The target is a UPF0033 domain-containing protein from unclassified Candidatus Rokubacteria.

Target sequence: MVSAAHRTLDCRDRLCPGPVVEVSKAMRTLGLNEVLEVLATDPGFVPDIQAFSKRTGHALLAVESLDDGFRALIRRGQ

Starting nanobody, numbered sequentially along the chain: QVQLQESGGGLVQAGGSLRLSCAASGSISSIDIYGWYRQAPGKQRELVAVIYDGVEAYADSVKGRFTISRDNAKNTVYLQMDSLRPEDTAVYYCNAEILDGGTSDYWGQGTQVTVSS

Predicted structure:
Amino acid sequence: MVSAAHRTLDCRDRLCPGPVVEVSKAMRTLGLNEVLEVLATDPGFVPDIQAFSKRTGHALLAVESLDDGFRALIRRGQ
Amino acid sequence: QVQLQESGGGLVQAGGSLRLSCAASGSISSIDIYGWYRQAPGKQRELVAVIYDGVEAYADSVKGRFTISRDNAKNTVYLQMDSLRPEDTAVYYCNAEILDGGTSDYWGQGTQVTVSS
Repeated sequence: MVSAAHRTLDCRDRLCPGPVVEVSKAMRTLGLNEVLEVLATDPGFVPDIQAFSKRTGHALLAVESLDDGFRALIRRGQ
Repeated sequence: QVQLQESGGGLVQAGGSLRLSCAASGSISSIDIYGWYRQAPGKQRELVAVIYDGVEAYADSVKGRFTISRDNAKNTVYLQMDSLRPEDTAVYYCNAEILDGGTSDYWGQGTQVTVSS
């Protein structure tokens, strides 16, 4: 069962590193195990969010390529 | 109140290096995010590098060439700029953000970096 996203953060048309900064801010507002959905268009978002997940321990549940961008699900850990 | 003072700008030939410094003073214990921005004439200001909670991230145009770092003892943030190109010519601004309060971000006055071919 995939957990429903608790918040959606729309970073489409934002250039890196802007989107991962906004993710970092948003993660501070989530409770443990809550899931953030992130929408982005800059391809640099994918390595940025992967590095963020690795550094912070928040779980990157999915990263999907869409026609015009990317969708990520990241769950607050710790 | 937070005050930011940039230094380290100057004229450098393409391929060269510069290190920018941003010294923070005042009510600095609350700062959550430091960033470097740049603005070339006639262009919008762009985020170049950011450091927050041990995470560093960069604009695609500078990845592999620029490194942001922080000296906690000095409350100073650095931008090491290597392999400089003429398109890096801009005024570079330090930014500090306090996430509590929602509107508290602070800017330095900027330091000019000019890269000659």

All structures and binding effects here are predicted by computer, not measured in a lab.

## Y52F and A57F

In the nanobody's CDR2, Tyr52 rests against target Ser24 and Ala57 against target Pro17. The predicted outcome of Y52F with A57F is improved engagement, and this variant becomes the running best.

The new Phe52 keeps Ser24 and adds the target's Val21 and Phe52, while Phe57 spreads across the target's Pro17, Val20, Asp48 and Phe52. Covering more of this largely hydrophobic patch probably helps, though either edit could be responsible.

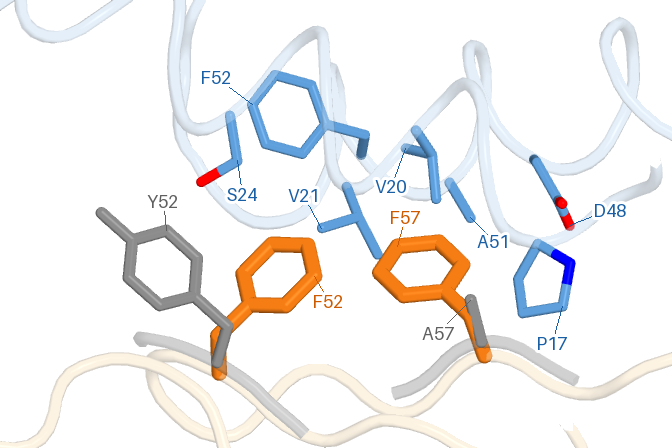
Y52F and A57F near target Pro17, Val20, Val21, Ser24, Asp48 and Phe52, with old side chains gray, new ones orange and target residues blue. In every panel, a dashed line is a polar contact in that particular model; only those that persist from model to model count as bonds in the text.

## G54E and Y58P

Also in CDR2, Gly54 grazes target Arg55 and Tyr58 grazes target Pro17. In the G54E, Y58P variant, predicted recognition is poorer.

No reliable binding arrangement emerges. Glutamate might seem a good partner for arginine, but losing a flexible glycine and adding a rigid proline could each distort the loop.

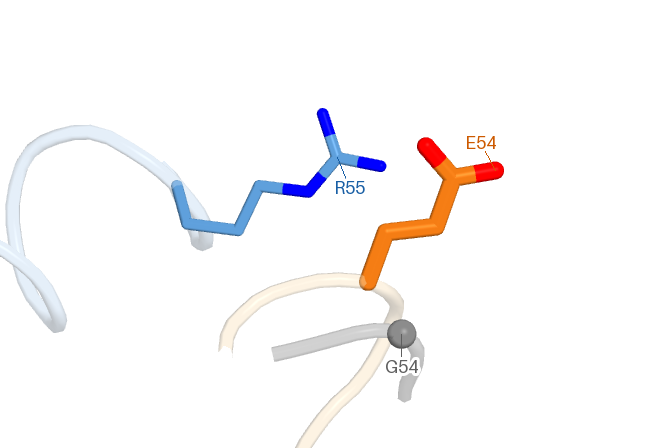
G54E beside target Arg55.

## F52S, E97N and L99Y

Binder Phe52 sits on the hydrophobic patch. In CDR3, Glu97 forms a salt bridge with target Lys25, and Leu99 lies along target Lys25 and Arg28. Together, F52S, E97N and L99Y are expected to weaken the complex greatly.

The variant cannot be placed with confidence. Giving up both an aromatic ring and a charge pair is a plausible cause.

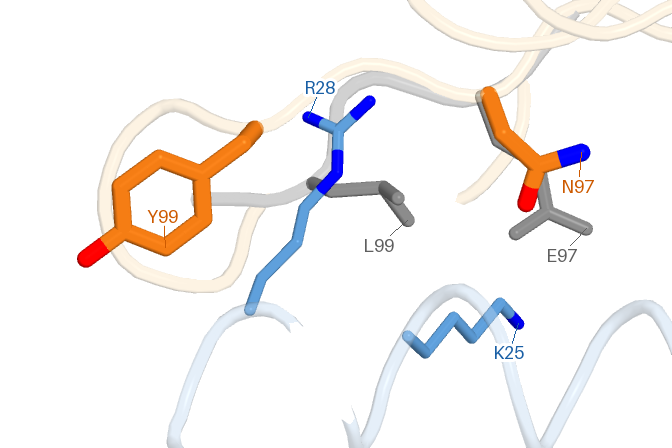
L99Y and E97N near target Lys25 and Arg28, with the variant laid onto the earlier pose.

## D32Q, G54W and F57Y

CDR1's Asp32 makes a salt bridge with target Arg28, Gly54 skims target Arg55, and Phe57 covers target Pro17 and its surroundings. Applied to the running best, D32Q, G54W and F57Y strongly disfavor predicted binding.

The placement is again uncertain. The lost charge, the bulky tryptophan or the added hydroxyl could each contribute.

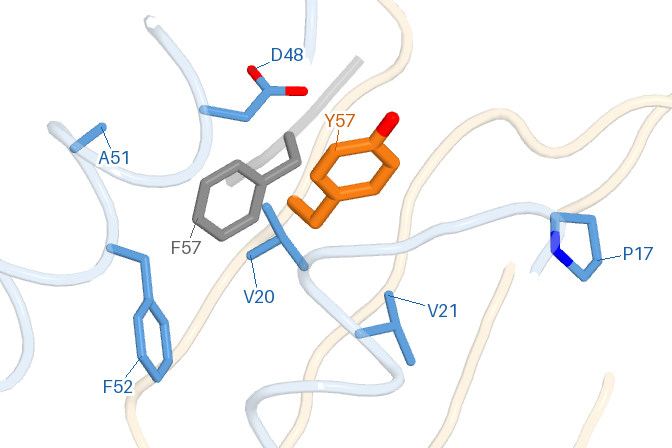
F57Y among target Pro17, Val20, Asp48 and Phe52.

## Y34M, F57A and S104E

Binder Tyr34 and Ser104 have no lasting contact with the target, whereas Phe57 touches its Pro17, Val20, Asp48 and Phe52. The Y34M, F57A, S104E variant is predicted to associate more readily than the running best, and replaces it.

Met34 and Glu104 also stay off the target, and Ala57 touches only Pro17. Hydrogen bonds appear from binder Asp53 to target Ser24 and from the Gly54 backbone to target Arg55. The smaller residue may let CDR2 settle, although the other edits could act indirectly. Either way, a ring at position 57 is dispensable.

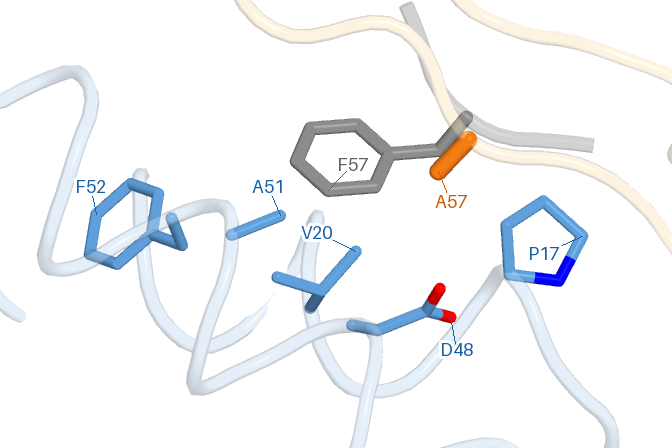
F57A beside target Pro17, Val20, Asp48 and Phe52.

## D32L and F52S

Binder Asp32 pairs with target Arg28, and binder Phe52 nestles among the target's Val20, Val21, Ser24 and Phe52. Against the target, D32L with F52S makes for a much worse predicted binder.

No dependable pose results. Leucine cannot pair with a positive charge and serine covers little hydrophobic surface, so both may hurt.

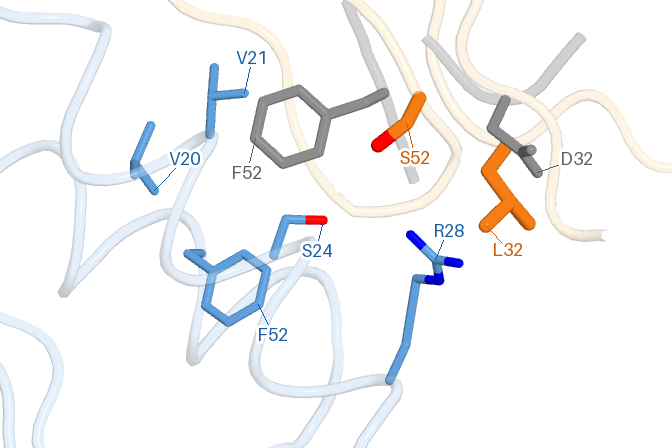
F52S and D32L near target Val20, Val21, Ser24, Arg28 and Phe52.

## D32E, F52E and A59L

D32E lengthens the partner of target Arg28, F52E replaces the ring on the hydrophobic patch, and A59L enlarges a CDR2 residue that brushes target Cys16 and Pro17. The computed outcome for engagement is a large loss.

The complex has no clear geometry. Since D32E preserves the charge, a likelier culprit is the carboxylate placed against nonpolar surface at position 52.

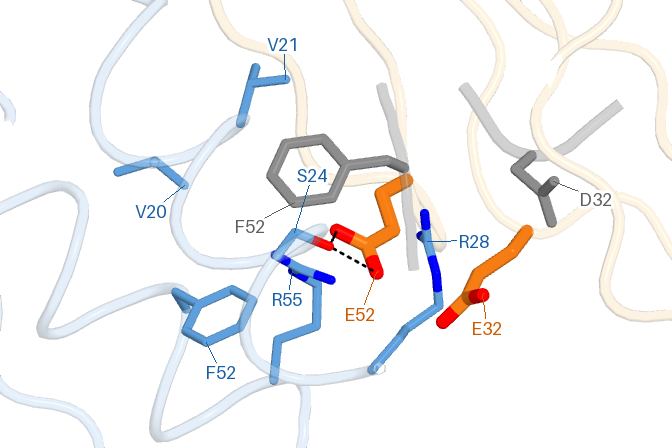
F52E and D32E near target Val20, Val21, Arg28 and Phe52.

## F52Y, G54D and D105Q

Binder Phe52 occupies the patch, the Gly54 backbone hydrogen-bonds to target Arg55, and CDR3's Asp105 makes no stable contact. In the F52Y, G54D, D105Q variant, modelled recognition is far poorer.

There is no trustworthy pose to inspect. The starting design has a modelled interface with Tyr52, so suspicion falls more on losing Gly54, though that edit is not isolated.

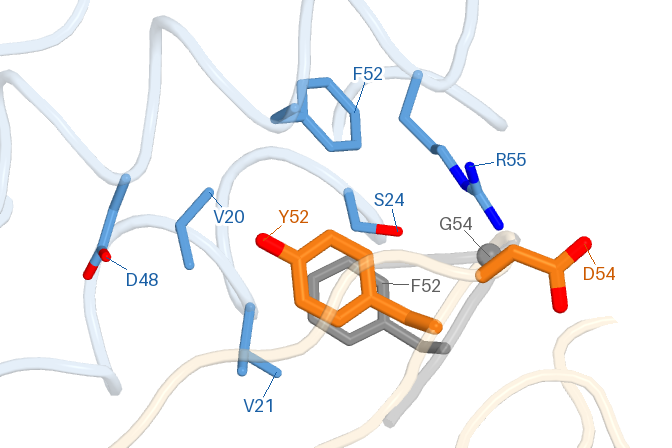
F52Y and G54D near target Val20, Val21, Phe52 and Arg55.

## V55G

Val55, in CDR2, leans on the target's Phe52 and Arg55. V55G is expected to strengthen the complex, and it joins the running best.

Gly55 only brushes target Arg55, and the hydrogen bond from the Gly54 backbone disappears. The contacts therefore do not explain the gain. Consecutive glycines may let the loop turn with less strain.

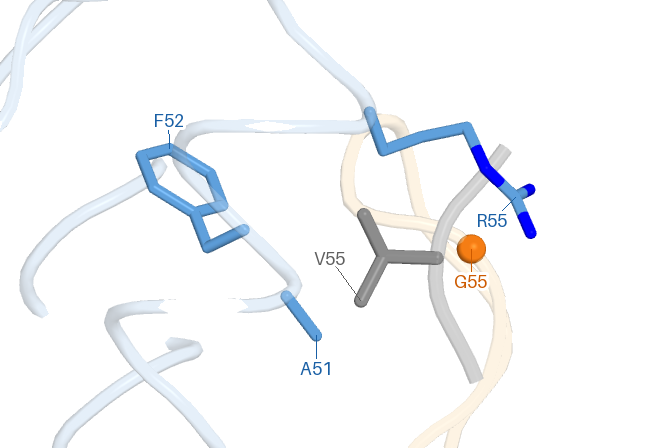
V55G beside target Ala51, Phe52 and Arg55.

## G55W and A59Y

Binder Gly55 lightly touches target Arg55, as Ala59 does target Cys16 and Pro17. Applied to the running best, G55W and A59Y heavily disfavor computed binding.

Trp55 reaches the target's Val20, Phe52 and Arg55, Tyr59 reaches its Leu15, and the Gly54 hydrogen bond returns. But binder Val50 leaves target Pro17, and binder Phe52 loses the target's Val20 and Phe52. The new rings seem to gain contacts at the expense of more useful ones.

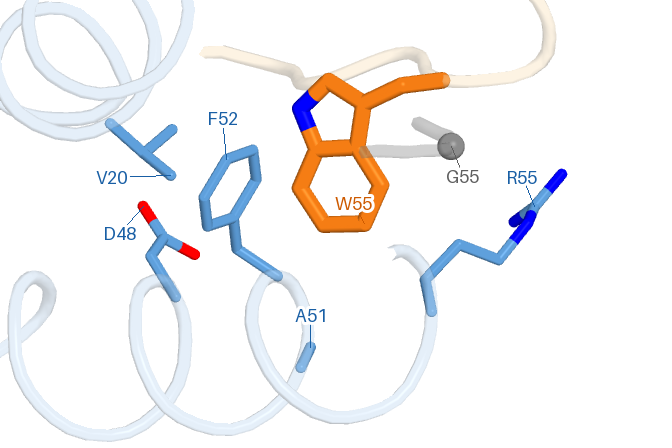
G55W among target Val20, Phe52 and Arg55.

## D53N, G54K and G55S

Binder Asp53 hydrogen-bonds to target Ser24, Gly54 skims the target's Phe52, Arg55 and Thr56, and Gly55 grazes that same arginine. The D53N, G54K, G55S variant is predicted to associate far less readily than the running best.

The nanobody adopts a different pose. Asn53 bonds to target Asp48, Ser55 meets target Cys16, and Lys54 finds no regular partner. The rewritten turn apparently no longer fits its original site.

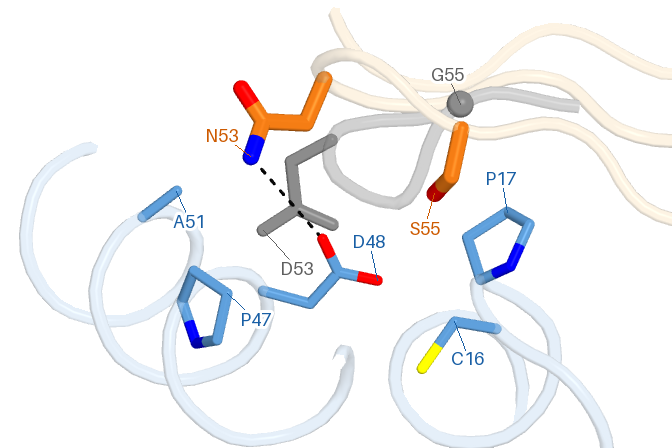
D53N and G55S near target Cys16, Pro17 and Asp48, with the old binder laid onto the new pose.

## F52I and G55V

Binder Phe52 spans the target's Val20, Val21, Ser24 and Phe52, while Gly55 just reaches target Arg55. F52I with G55V makes for a much worse predicted binder.

Val55 rests on target Arg55. Ile52 keeps the target's Val21 and Ser24 but misses its Val20 and Phe52. Restoring valine undoes an earlier gain, and the shorter reach of isoleucine suggests that position 52 needs more than hydrophobicity.

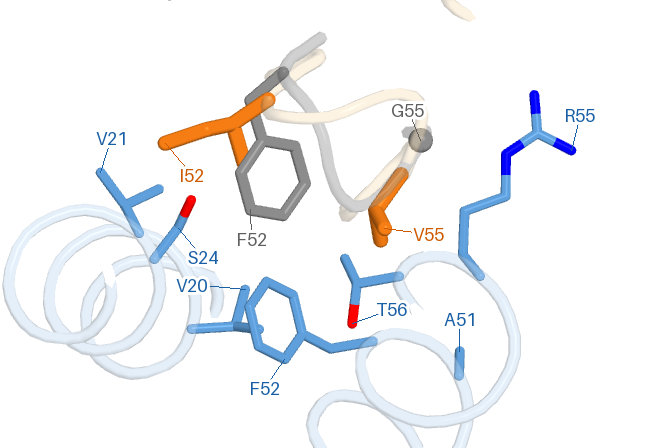
F52I and G55V near target Val20, Val21, Ser24, Phe52 and Arg55.

## A57Q and L99I

Binder Ala57 sits on target Pro17, and Leu99 on target Lys25 and Arg28. The predicted outcome of A57Q with L99I is a steep loss of engagement.

Both positions keep their partners. Gln57 also touches target Asp48 and hydrogen-bonds to its backbone, and binder Ile33 gains target Val21. These contacts do not account for the decline, though burying a polar amide may carry a cost.

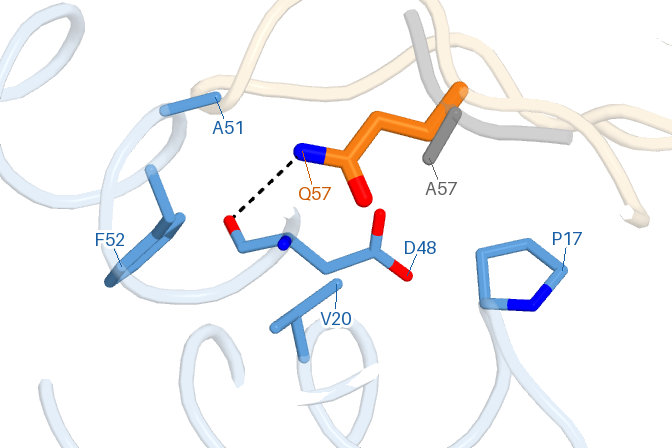
A57Q near target Pro17, Val20, Asp48 and Phe52.

## V50T, G54R and Y58K

Binder Val50 lies against target Pro17 and Val21, Gly54 is close to target Arg55, and Tyr58 brushes target Cys16 and Pro17. In the V50T, G54R, Y58K variant, predicted recognition is much poorer.

No convincing pose is found. Threonine brings a hydroxyl to a nonpolar contact, and Arg54 may crowd or repel the target's arginine.

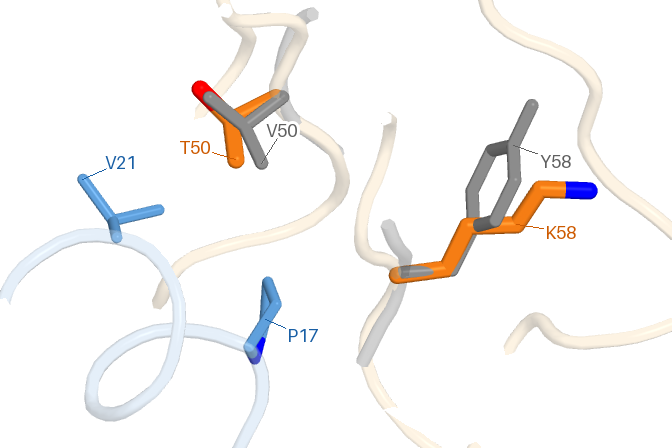
V50T and Y58K near target Pro17 and Val21, with the variant laid onto the earlier pose.

## I33T, E56L and L99F

CDR1's Ile33 presses on target Lys25, Glu56 grazes target Arg55, and Leu99 covers target Lys25 and Arg28. I33T, E56L and L99F together are expected to weaken the complex.

Thr33 and Leu56 make no consistent contact, Phe99 holds only Arg28, and binder Val50 slips off target Pro17. Uncovering the hydrocarbon stem of Lys25 probably contributes.

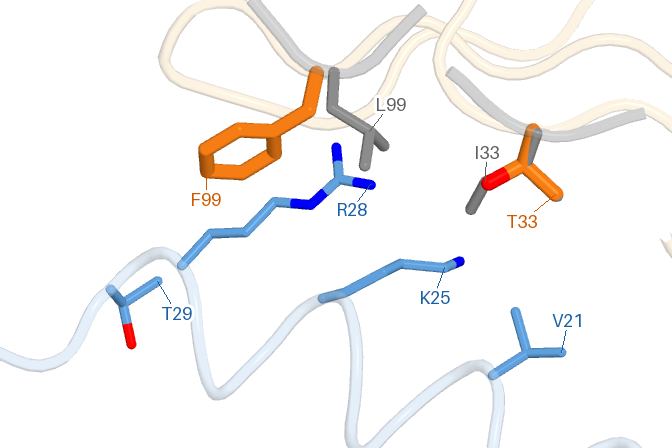
L99F and I33T near target Val21, Lys25 and Arg28.

## G54S and G55V

Both binder glycines lie lightly against target Arg55, with Gly54 also skimming the target's Phe52 and Thr56. Applied to the running best, G54S and G55V sharply disfavor predicted binding.

The pose shifts, carrying Val55 to target Pro17 and leaving Ser54 without a lasting partner. Earlier designs accommodate Val55 at the original site, which suggests that even a small side chain at position 54 disturbs the turn.

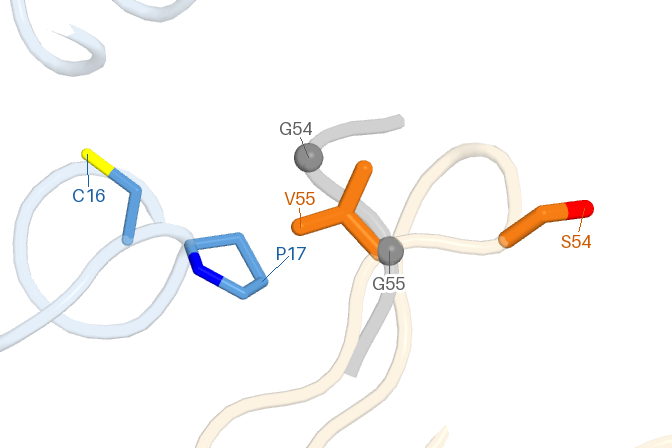
G55V and G54S near target Cys16 and Pro17, with the old binder laid onto the new pose.

## G54K and G55I

These edits replace the same glycines beside target Arg55. The G54K, G55I variant is predicted to associate much less readily than the running best.

Its position on the target is unresolved. Lysine brings like charge toward the arginine, and branched isoleucine probably restricts the turn.

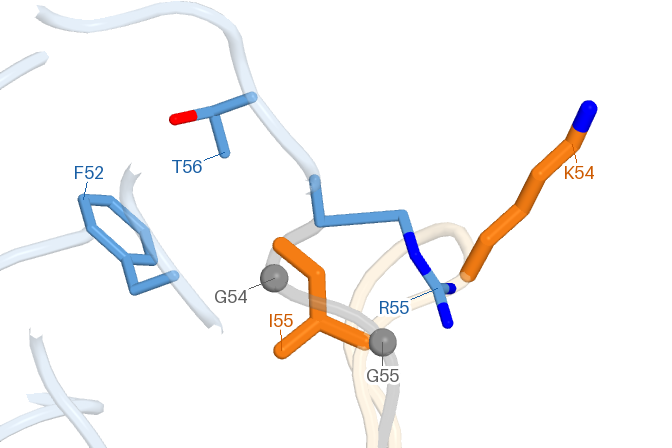
G55I and G54K near target Phe52, Arg55 and Thr56, with the variant laid onto the earlier pose.

## What the target wants

The best design overall carries Y34M, Y52F, V55G and S104E. Its modelled interface is confident, and it is predicted to bind far better than the starting nanobody.

Final sequence: QVQLQESGGGLVQAGGSLRLSCAASGSISSIDIMGWYRQAPGKQRELVAVIFDGGEAYADSVKGRFTISRDNAKNTVYLQMDSLRPEDTAVYYCNAEILDGGTEDYWGQGTQVTVSS

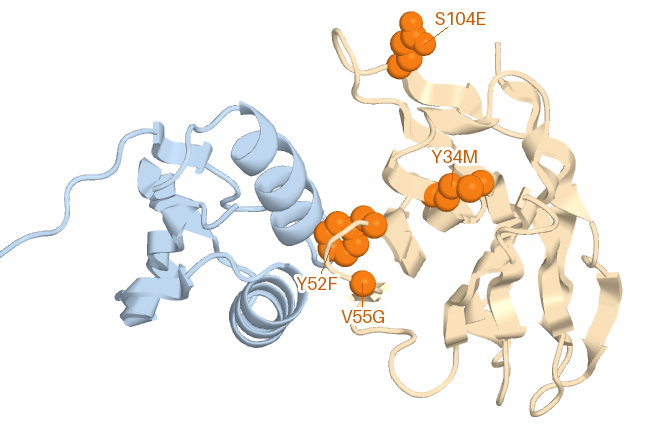
The whole final complex, with the target pale blue, the binder pale orange and side chains that differ from the start as orange spheres.

The predictions favor a compact hydrophobic center. Binder Phe52 covers the target's Val20, Val21, Ser24 and Phe52, while Val50, Ala57 and framework Leu47 gather around target Pro17. Binder Asp53 adds a hydrogen bond to target Ser24.

The target's Lys25 and Arg28 appear to want both opposite charges and aliphatic cover. Binder Glu97 and Asp32 supply the salt bridges, and Ile33 and Leu99 lie along the side chains. Binder Asp60 remains near the like-charged target Asp42, an untested mismatch.

Beside target Arg55, the predictions favor glycine at binder positions 54 and 55. They argue against side chains in that turn, polar or smaller residues at 52, and extra bulk at 57 or 59, even when it adds contacts. Only V55G is tried alone, so the other preferences are inferred from combined edits.